Mutating a nanobody against an AraC-type domain

The target is an AraC-type arabinose-binding/dimerisation domain-containing protein from Pseudomonadota.

Target sequence: MTEHEFRKLLAEQGFDEPLLIERAASARLDNHVHPFEALALILTGDITISTEQGDTTYHPGETFHLQPNELHREAFGPQGVSYLAGRKYE

Starting nanobody, numbered sequentially along the chain: QLQLVESGGGLVQPGGSLRLSCEASGSLFSLYEMAWYRQAPGKQRELVAWISSGGRIAYADSVKGRFTISRDNAKNTVYLQMNSLRPEDTAIYYCAALNERLIVPGFHWGKGTPVTVSS

Predicted structure:
């Protein structure tokens, strides 16, 4: 998915304007929940999202989708990651 | 590093009210996502209320209509107004902060403030 297509998808589905998020190589964010629905497009590097359903690694052009209050943790690849993060509040 | 200090907890009768405060020390408070979580004995910690750096607010279903989160960036403080309190609201309430703009992110947690709702 291109960045242009992703921004259009976010707007059509009622997400807020995306934030550019950048993370250091091999850093992580421990298990947590947040109340917003998240939809993200990977631009560079990779990110592994771990949920109760398992671990999935996302690469440039791929998207990940988290439901409100979904327990997850995040691990950033050996070259870090950059991604566009869309949030939708109820 | 950001440090969080909660206050305002205590013992209250069912139907009563309490106002929790969380003061943050450190810079860039306005960039932080702020939240209240709670943990009752023997239960997992759960989200109660969230206020984003941009002012977006969400509540757990169990507290909607009774609790109100707000923030005052000039005072580096987030509040939780708790009305119509019930025995099931009894828990330790934790203030939490996250700055998503940091390259190395992490949650900051307060030490918690206990709330007991009992007749």
């Amino acid at each position: 998915m291109t960045e242009h297509e992703f921004r259009k998808l976010l707007a059509e589905q009622g997400f807020d304007e995306p934030l550019l998020i950048e993370r250091a190589a091999s850093a992580r964010l421990d298990n947590h929940v947040h109340p917003f629905e998240a939809l993200a497009l990977i631009l560079t590097g990779d990110i592994t999202i771990s949920t109760e359903q398992g671990d999935t690694t996302y690469h440039p052009g791929e998207t990940f989708h988290l439901q409100p209050n979904e327990l997850h943790r995040e691990a950033f690849g050996p070259q870090g990651v950059s991604y566009l993060a869309g949030r939708k509040y109820e | 590093q950001l440090q969080l200090v909660e206050s305002g907890g205590g013992l209250v009768q069912p139907g009563g009210s309490l106002r929790l405060s969380c003061e943050a020390s450190g810079s860039l408070f306005s960039l932080y996502e702020m939240a209240w979580y709670r943990q009752a004995p023997g239960k997992q910690r759960e989200l109660v209320a969230w206020i984003s750096s941009g002012g977006r607010i969400a509540y757990a279903d169990s507290v909607k209509g009774r609790f109100t989160i707000s923030r005052d960036n000039a005072k580096n403080t987030v509040y939780l107004q708790m009305n119509s309190l019930r025995p099931e609201d009894t828990a330790i309430y934790y203030c939490a902060a996250l700055n998503e703009r940091l390259i190395v992110p992490g949650f900051h947690w307060g030490k918690g403030t206990p709330v007991t709702v009992s007749s």

The structures and binding effects described here, however plausible, are computed rather than measured.

The first variant carries E33W in the binder's CDR1, where Glu33 forms a salt bridge with Arg87 on a strand of the target. Under E33W, the predicted affinity moves downward. The tryptophan finds no lasting partner. Binder Trp50 trades target His34 for Tyr89, and binder Glu100 loses its salt bridge with target Arg23. The likely cost is the missing negative charge opposite Arg87. The parent sequence, meaning the best design so far, stays as it is.

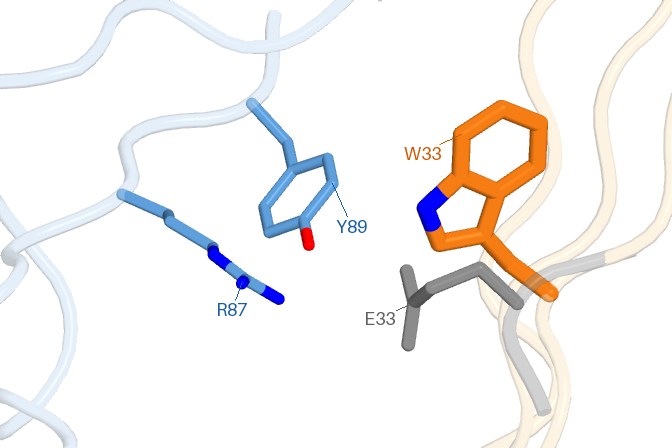
E33W beside target Arg87 and Tyr89, with the old side chain in gray, the new one in orange and target residues in blue. In every panel, a dashed line is a polar contact in that particular model; the text follows the consensus of the predictions, so the two can differ.

R56Y replaces Arg56 in CDR2, which pairs with target Asp16 and lies against target Tyr89, both in loops. The mutation is a large predicted loss for binding. The nanobody can no longer be placed reliably on the target, so its new contacts are unknown, but a neutral tyrosine presumably cannot replace the charge pairing with Asp16.

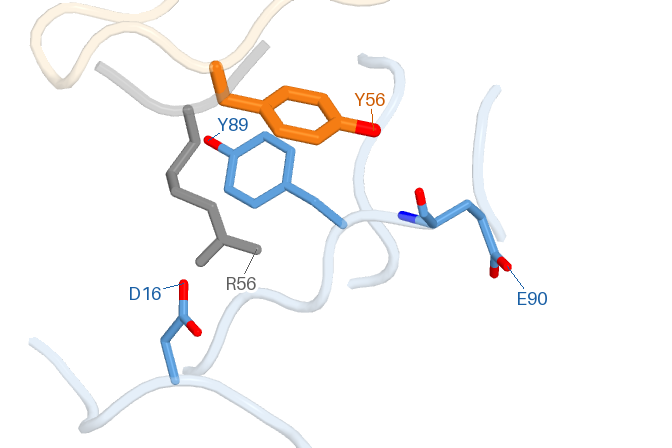
R56Y with target Asp16, Tyr89 and Glu90.

L98P alters CDR3, where Leu98 rests against target Leu29. According to the prediction, L98P makes the binder much worse at holding the target. No dependable bound arrangement emerges. Proline restricts the backbone and lacks an amide hydrogen, so it may distort the base of the loop while also shortening the reach toward Leu29.

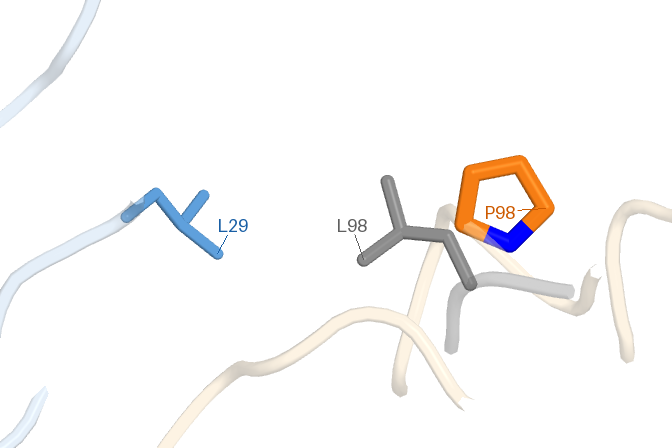
L98P with target Leu29.

L98F exchanges the same leucine, the partner of target Leu29, for an aromatic residue. For the L98F variant, the modelled interface binds better, and the mutation enters the parent sequence. Phe98 still meets Leu29 and gains no new partner. Its broader nonpolar side chain probably covers that hydrophobic spot more fully.

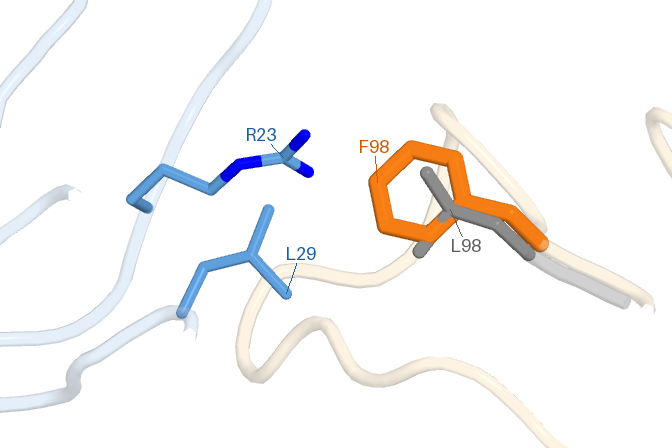
L98F with target Arg23 and Leu29.

R56L returns to the CDR2 arginine that pairs with target Asp16 and leans on target Tyr89. Under R56L, the computed affinity falls steeply, and Arg56 stays. Leucine preserves the contact with Tyr89 but cannot form the salt bridge. Together with the tyrosine variant, this suggests that nonpolar contact is insufficient here and that the positive charge matters.

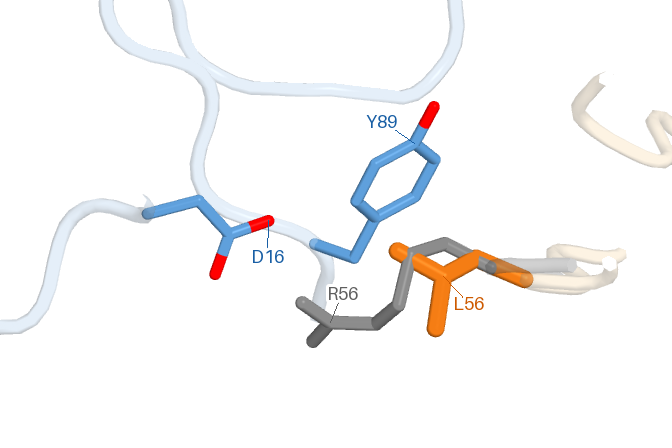
R56L with target Asp16 and Tyr89.

E33M puts a flexible, uncharged side chain in place of the binder glutamate paired with target Arg87. The mutation is a predicted loss for binding and is set aside. Met33 only grazes Arg87. Binder Trp50 gains a hydrogen bond to target Tyr89, while the salt bridge from binder Glu100 to target Arg23 disappears. Methionine has roughly the reach of glutamate, which again points to charge as the missing property.

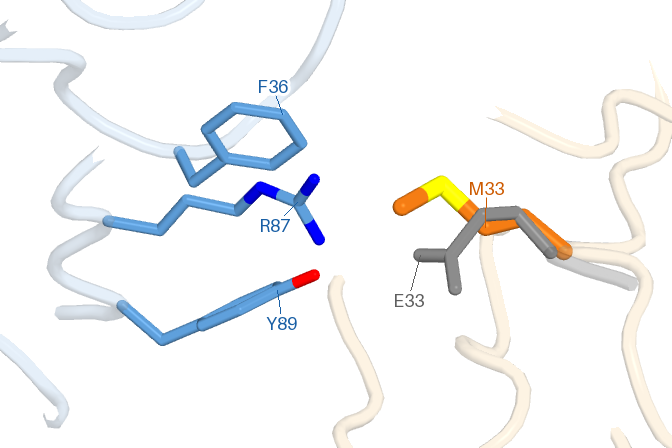
E33M with target Phe36, Arg87 and Tyr89.

S52Y enlarges Ser52 in CDR2, which lies at the edge of contact with target Arg87 and Tyr89. According to the prediction, S52Y leaves the binder far less able to hold the target, so the serine remains. Tyr52 presses against target Phe36 and Tyr89, but binder Trp50 loses Phe36, and binder Glu100 loses its salt bridge with target Arg23. The added ring appears to crowd its neighbours, making its own contacts at the expense of existing ones.

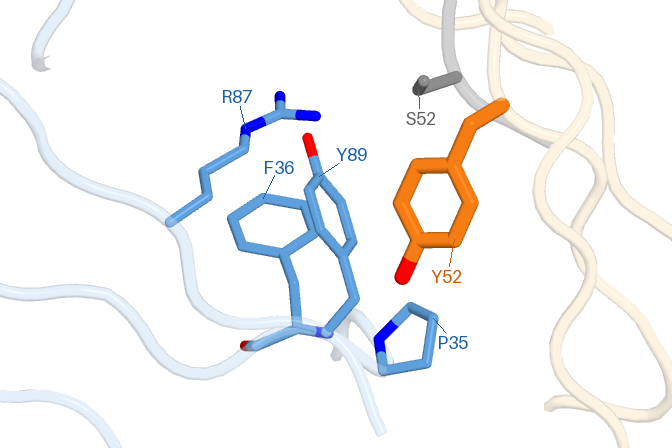
S52Y with target Pro35, Phe36, Arg87 and Tyr89.

E33A cuts the side chain of binder Glu33, the partner of target Arg87, down to a methyl group. For the E33A variant, the interface is expected to bind far worse, and the glutamate is retained. The modelled complex is too uncertain to show contacts. Alanine offers neither charge nor bulk toward Arg87, which plausibly accounts for the loss.

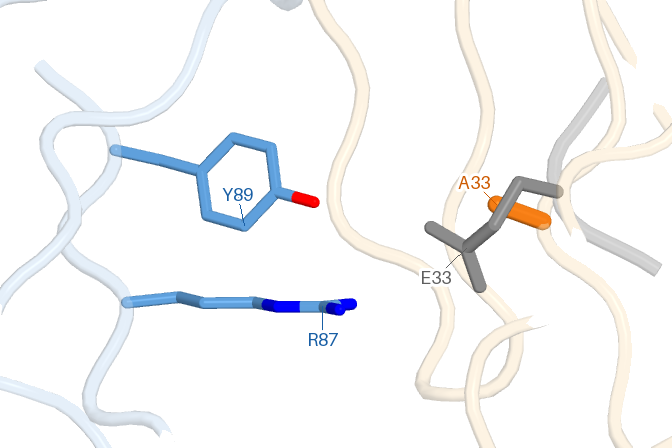
E33A with target Arg87 and Tyr89.

G106V adds a branched side chain at Gly106 in CDR3, which only brushes target Leu29. Under G106V, the predicted affinity hardly moves, and the parent sequence keeps glycine. Valine's contact with Leu29 is just as marginal, although binder Ile103 picks up target Glu22. The added nonpolar surface seems poorly placed to be buried.

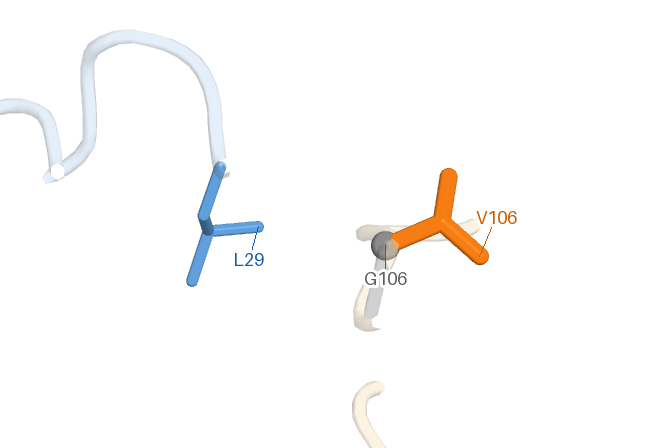
G106V with target Leu29.

I57L shifts the side-chain branch of Ile57, a CDR2 residue with no consistent target contact. I57L is binding-neutral in the prediction and is not carried forward. Leu57 skims target Tyr89, and binder Ile103 again reaches target Glu22. A conservative exchange at the rim of the interface probably has little to act on.

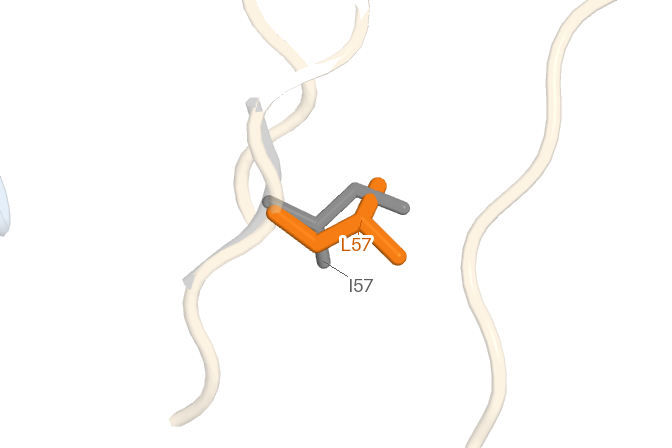
I57L, with no target residue near enough to be drawn.

I103L makes the same exchange in CDR3, where Ile103 lies against target Arg23 and Ala24 and forms a backbone-to-backbone hydrogen bond with Ala24. According to the prediction, I103L makes the binder better at holding the target, and it joins L98F in the parent sequence. Leu103 keeps the hydrogen bond and now lies along target Glu22 and Arg23, while binder Val104 comes into contact with target Ala27. Moving the branch away from the backbone may let this stretch of the loop settle more closely on the target.

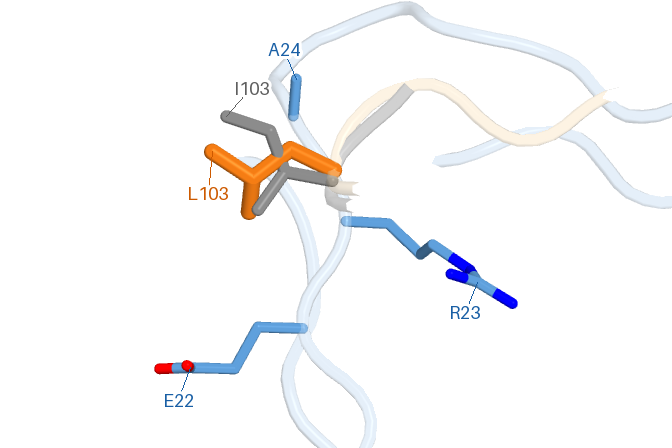
I103L with target Glu22, Arg23 and Ala24.

F98W enlarges the ring of binder Phe98, which sits against target Leu29. For the F98W variant, the modelled interface binds much worse, so phenylalanine stays. Trp98 still touches Leu29, but binder Pro105 parts from target Phe76, and binder Phe107 from Leu29. The indole probably pushes the rest of CDR3 away, suggesting a space that phenylalanine fills and tryptophan overfills.

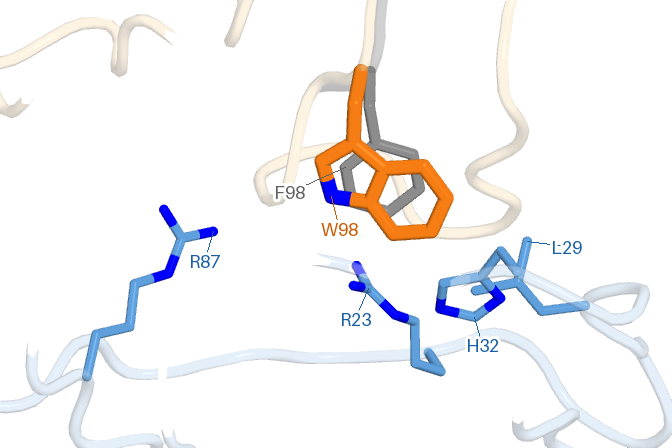
F98W with target Arg23, Leu29, His32 and Arg87.

V104Y places an aromatic ring at Val104, the CDR3 residue touching target Ala27. Under V104Y, the expected affinity stays about level, and valine is kept. Tyr104 reaches target Ala24 as well as Ala27. The extra contact brings no evident benefit, perhaps because alanines offer a large ring little surface to bury against.

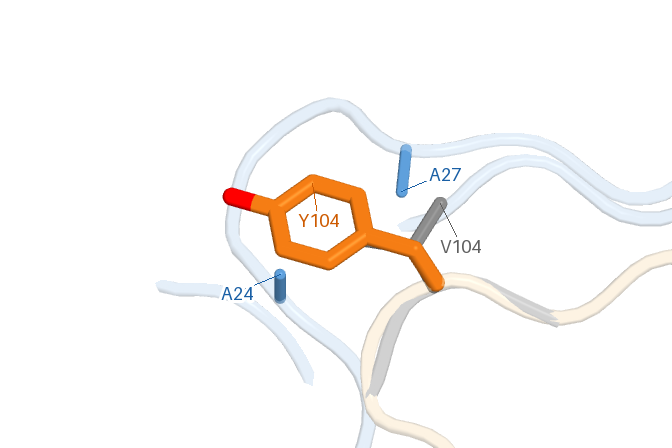
V104Y with target Ala24 and Ala27.

E33D shortens binder Glu33, still paired with target Arg87, by one methylene group. E33D is a predicted gain for binding and is added to the parent sequence. Asp33 maintains the salt bridge, and its shorter, less flexible side chain may hold the charge in a better position. Binder Glu100 loses its salt bridge with target Arg23 here too, so that loss alone is unlikely to explain the earlier declines.

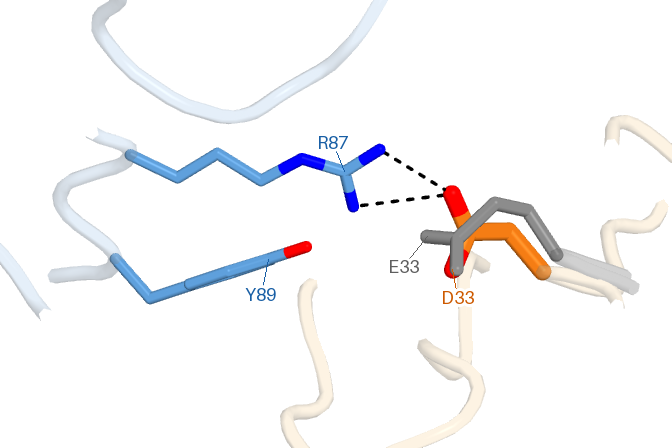
E33D with target Arg87 and Tyr89.

L103E introduces a charge at binder Leu103, which lies along target Glu22 and Arg23 and hydrogen-bonds to the backbone of Ala24. According to the prediction, L103E makes the binder no better or worse at holding the target, and leucine stays. Glu103 keeps the backbone bond but gives up the side-chain packing and brings its negative charge close to that of Glu22. These contacts do not explain why no penalty appears, though the backbone bond may be doing much of the work.

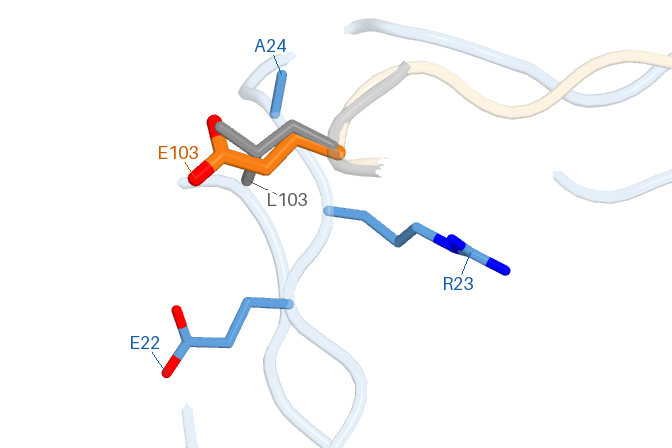
L103E with target Glu22, Arg23 and Ala24.

D33Q substitutes a neutral amide for binder Asp33, the salt-bridge partner of target Arg87. For the D33Q variant, the interface is predicted to bind far worse, and aspartate remains. Gln33 makes only glancing contact with target Arg87 and Tyr89. Polarity alone apparently does not suffice, since every uncharged residue tried here fares worse than the acid it replaces.

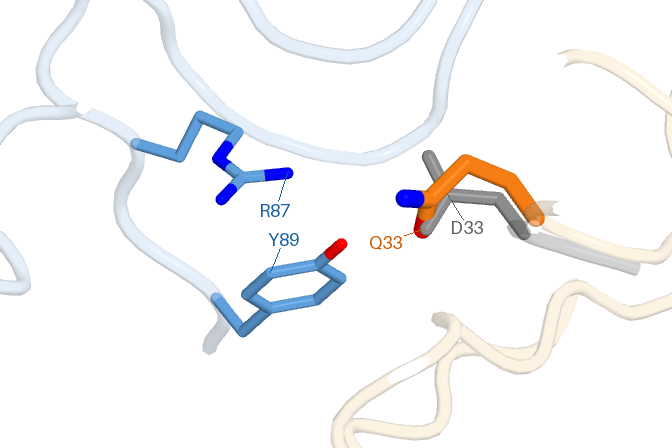
D33Q with target Arg87 and Tyr89.

The best design overall is E33D+L98F+I103L. It is predicted to bind far better than the starting nanobody, and its interface is modelled with confidence.

Final sequence: QLQLVESGGGLVQPGGSLRLSCEASGSLFSLYDMAWYRQAPGKQRELVAWISSGGRIAYADSVKGRFTISRDNAKNTVYLQMNSLRPEDTAIYYCAAFNERLLVPGFHWGKGTPVTVSS

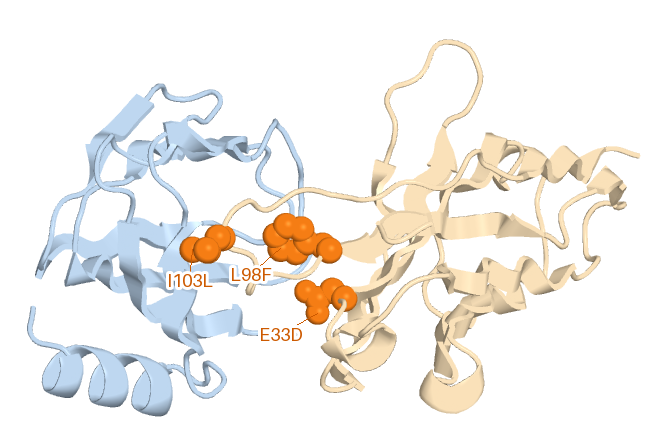
The final complex, with the target in pale blue, the binder in pale orange and the side chains of E33D+L98F+I103L as orange spheres.

The predictions favor a binder that matches this target's charges and fits its nonpolar surface without crowding it. Binder position 33 calls for an acid opposite target Arg87, preferably aspartate, and position 56 for arginine opposite target Asp16. In CDR3, phenylalanine is the best residue tried at 98, joining Pro105 and Phe107 around target Leu29. Leucine is preferred to isoleucine at 103, although glutamate does about as well as leucine, and all three keep the backbone bond to target Ala24.

Other binder residues support the modelled interface but are untested by mutation. Leu47, Trp50 and Ala58 gather around target Pro35, Tyr37 bonds to the backbone of target Val33, and Lys64 pairs with target Glu90. Glu100 pairs with target Arg87, and its backbone, like that of Leu102, bonds to target Arg23. The mutations tried at binder positions 57, 104 and 106 make little predicted difference. The changes to avoid are removal of the charge at 33 or 56, proline or tryptophan at 98, and a bulky ring such as tyrosine in place of the small Ser52.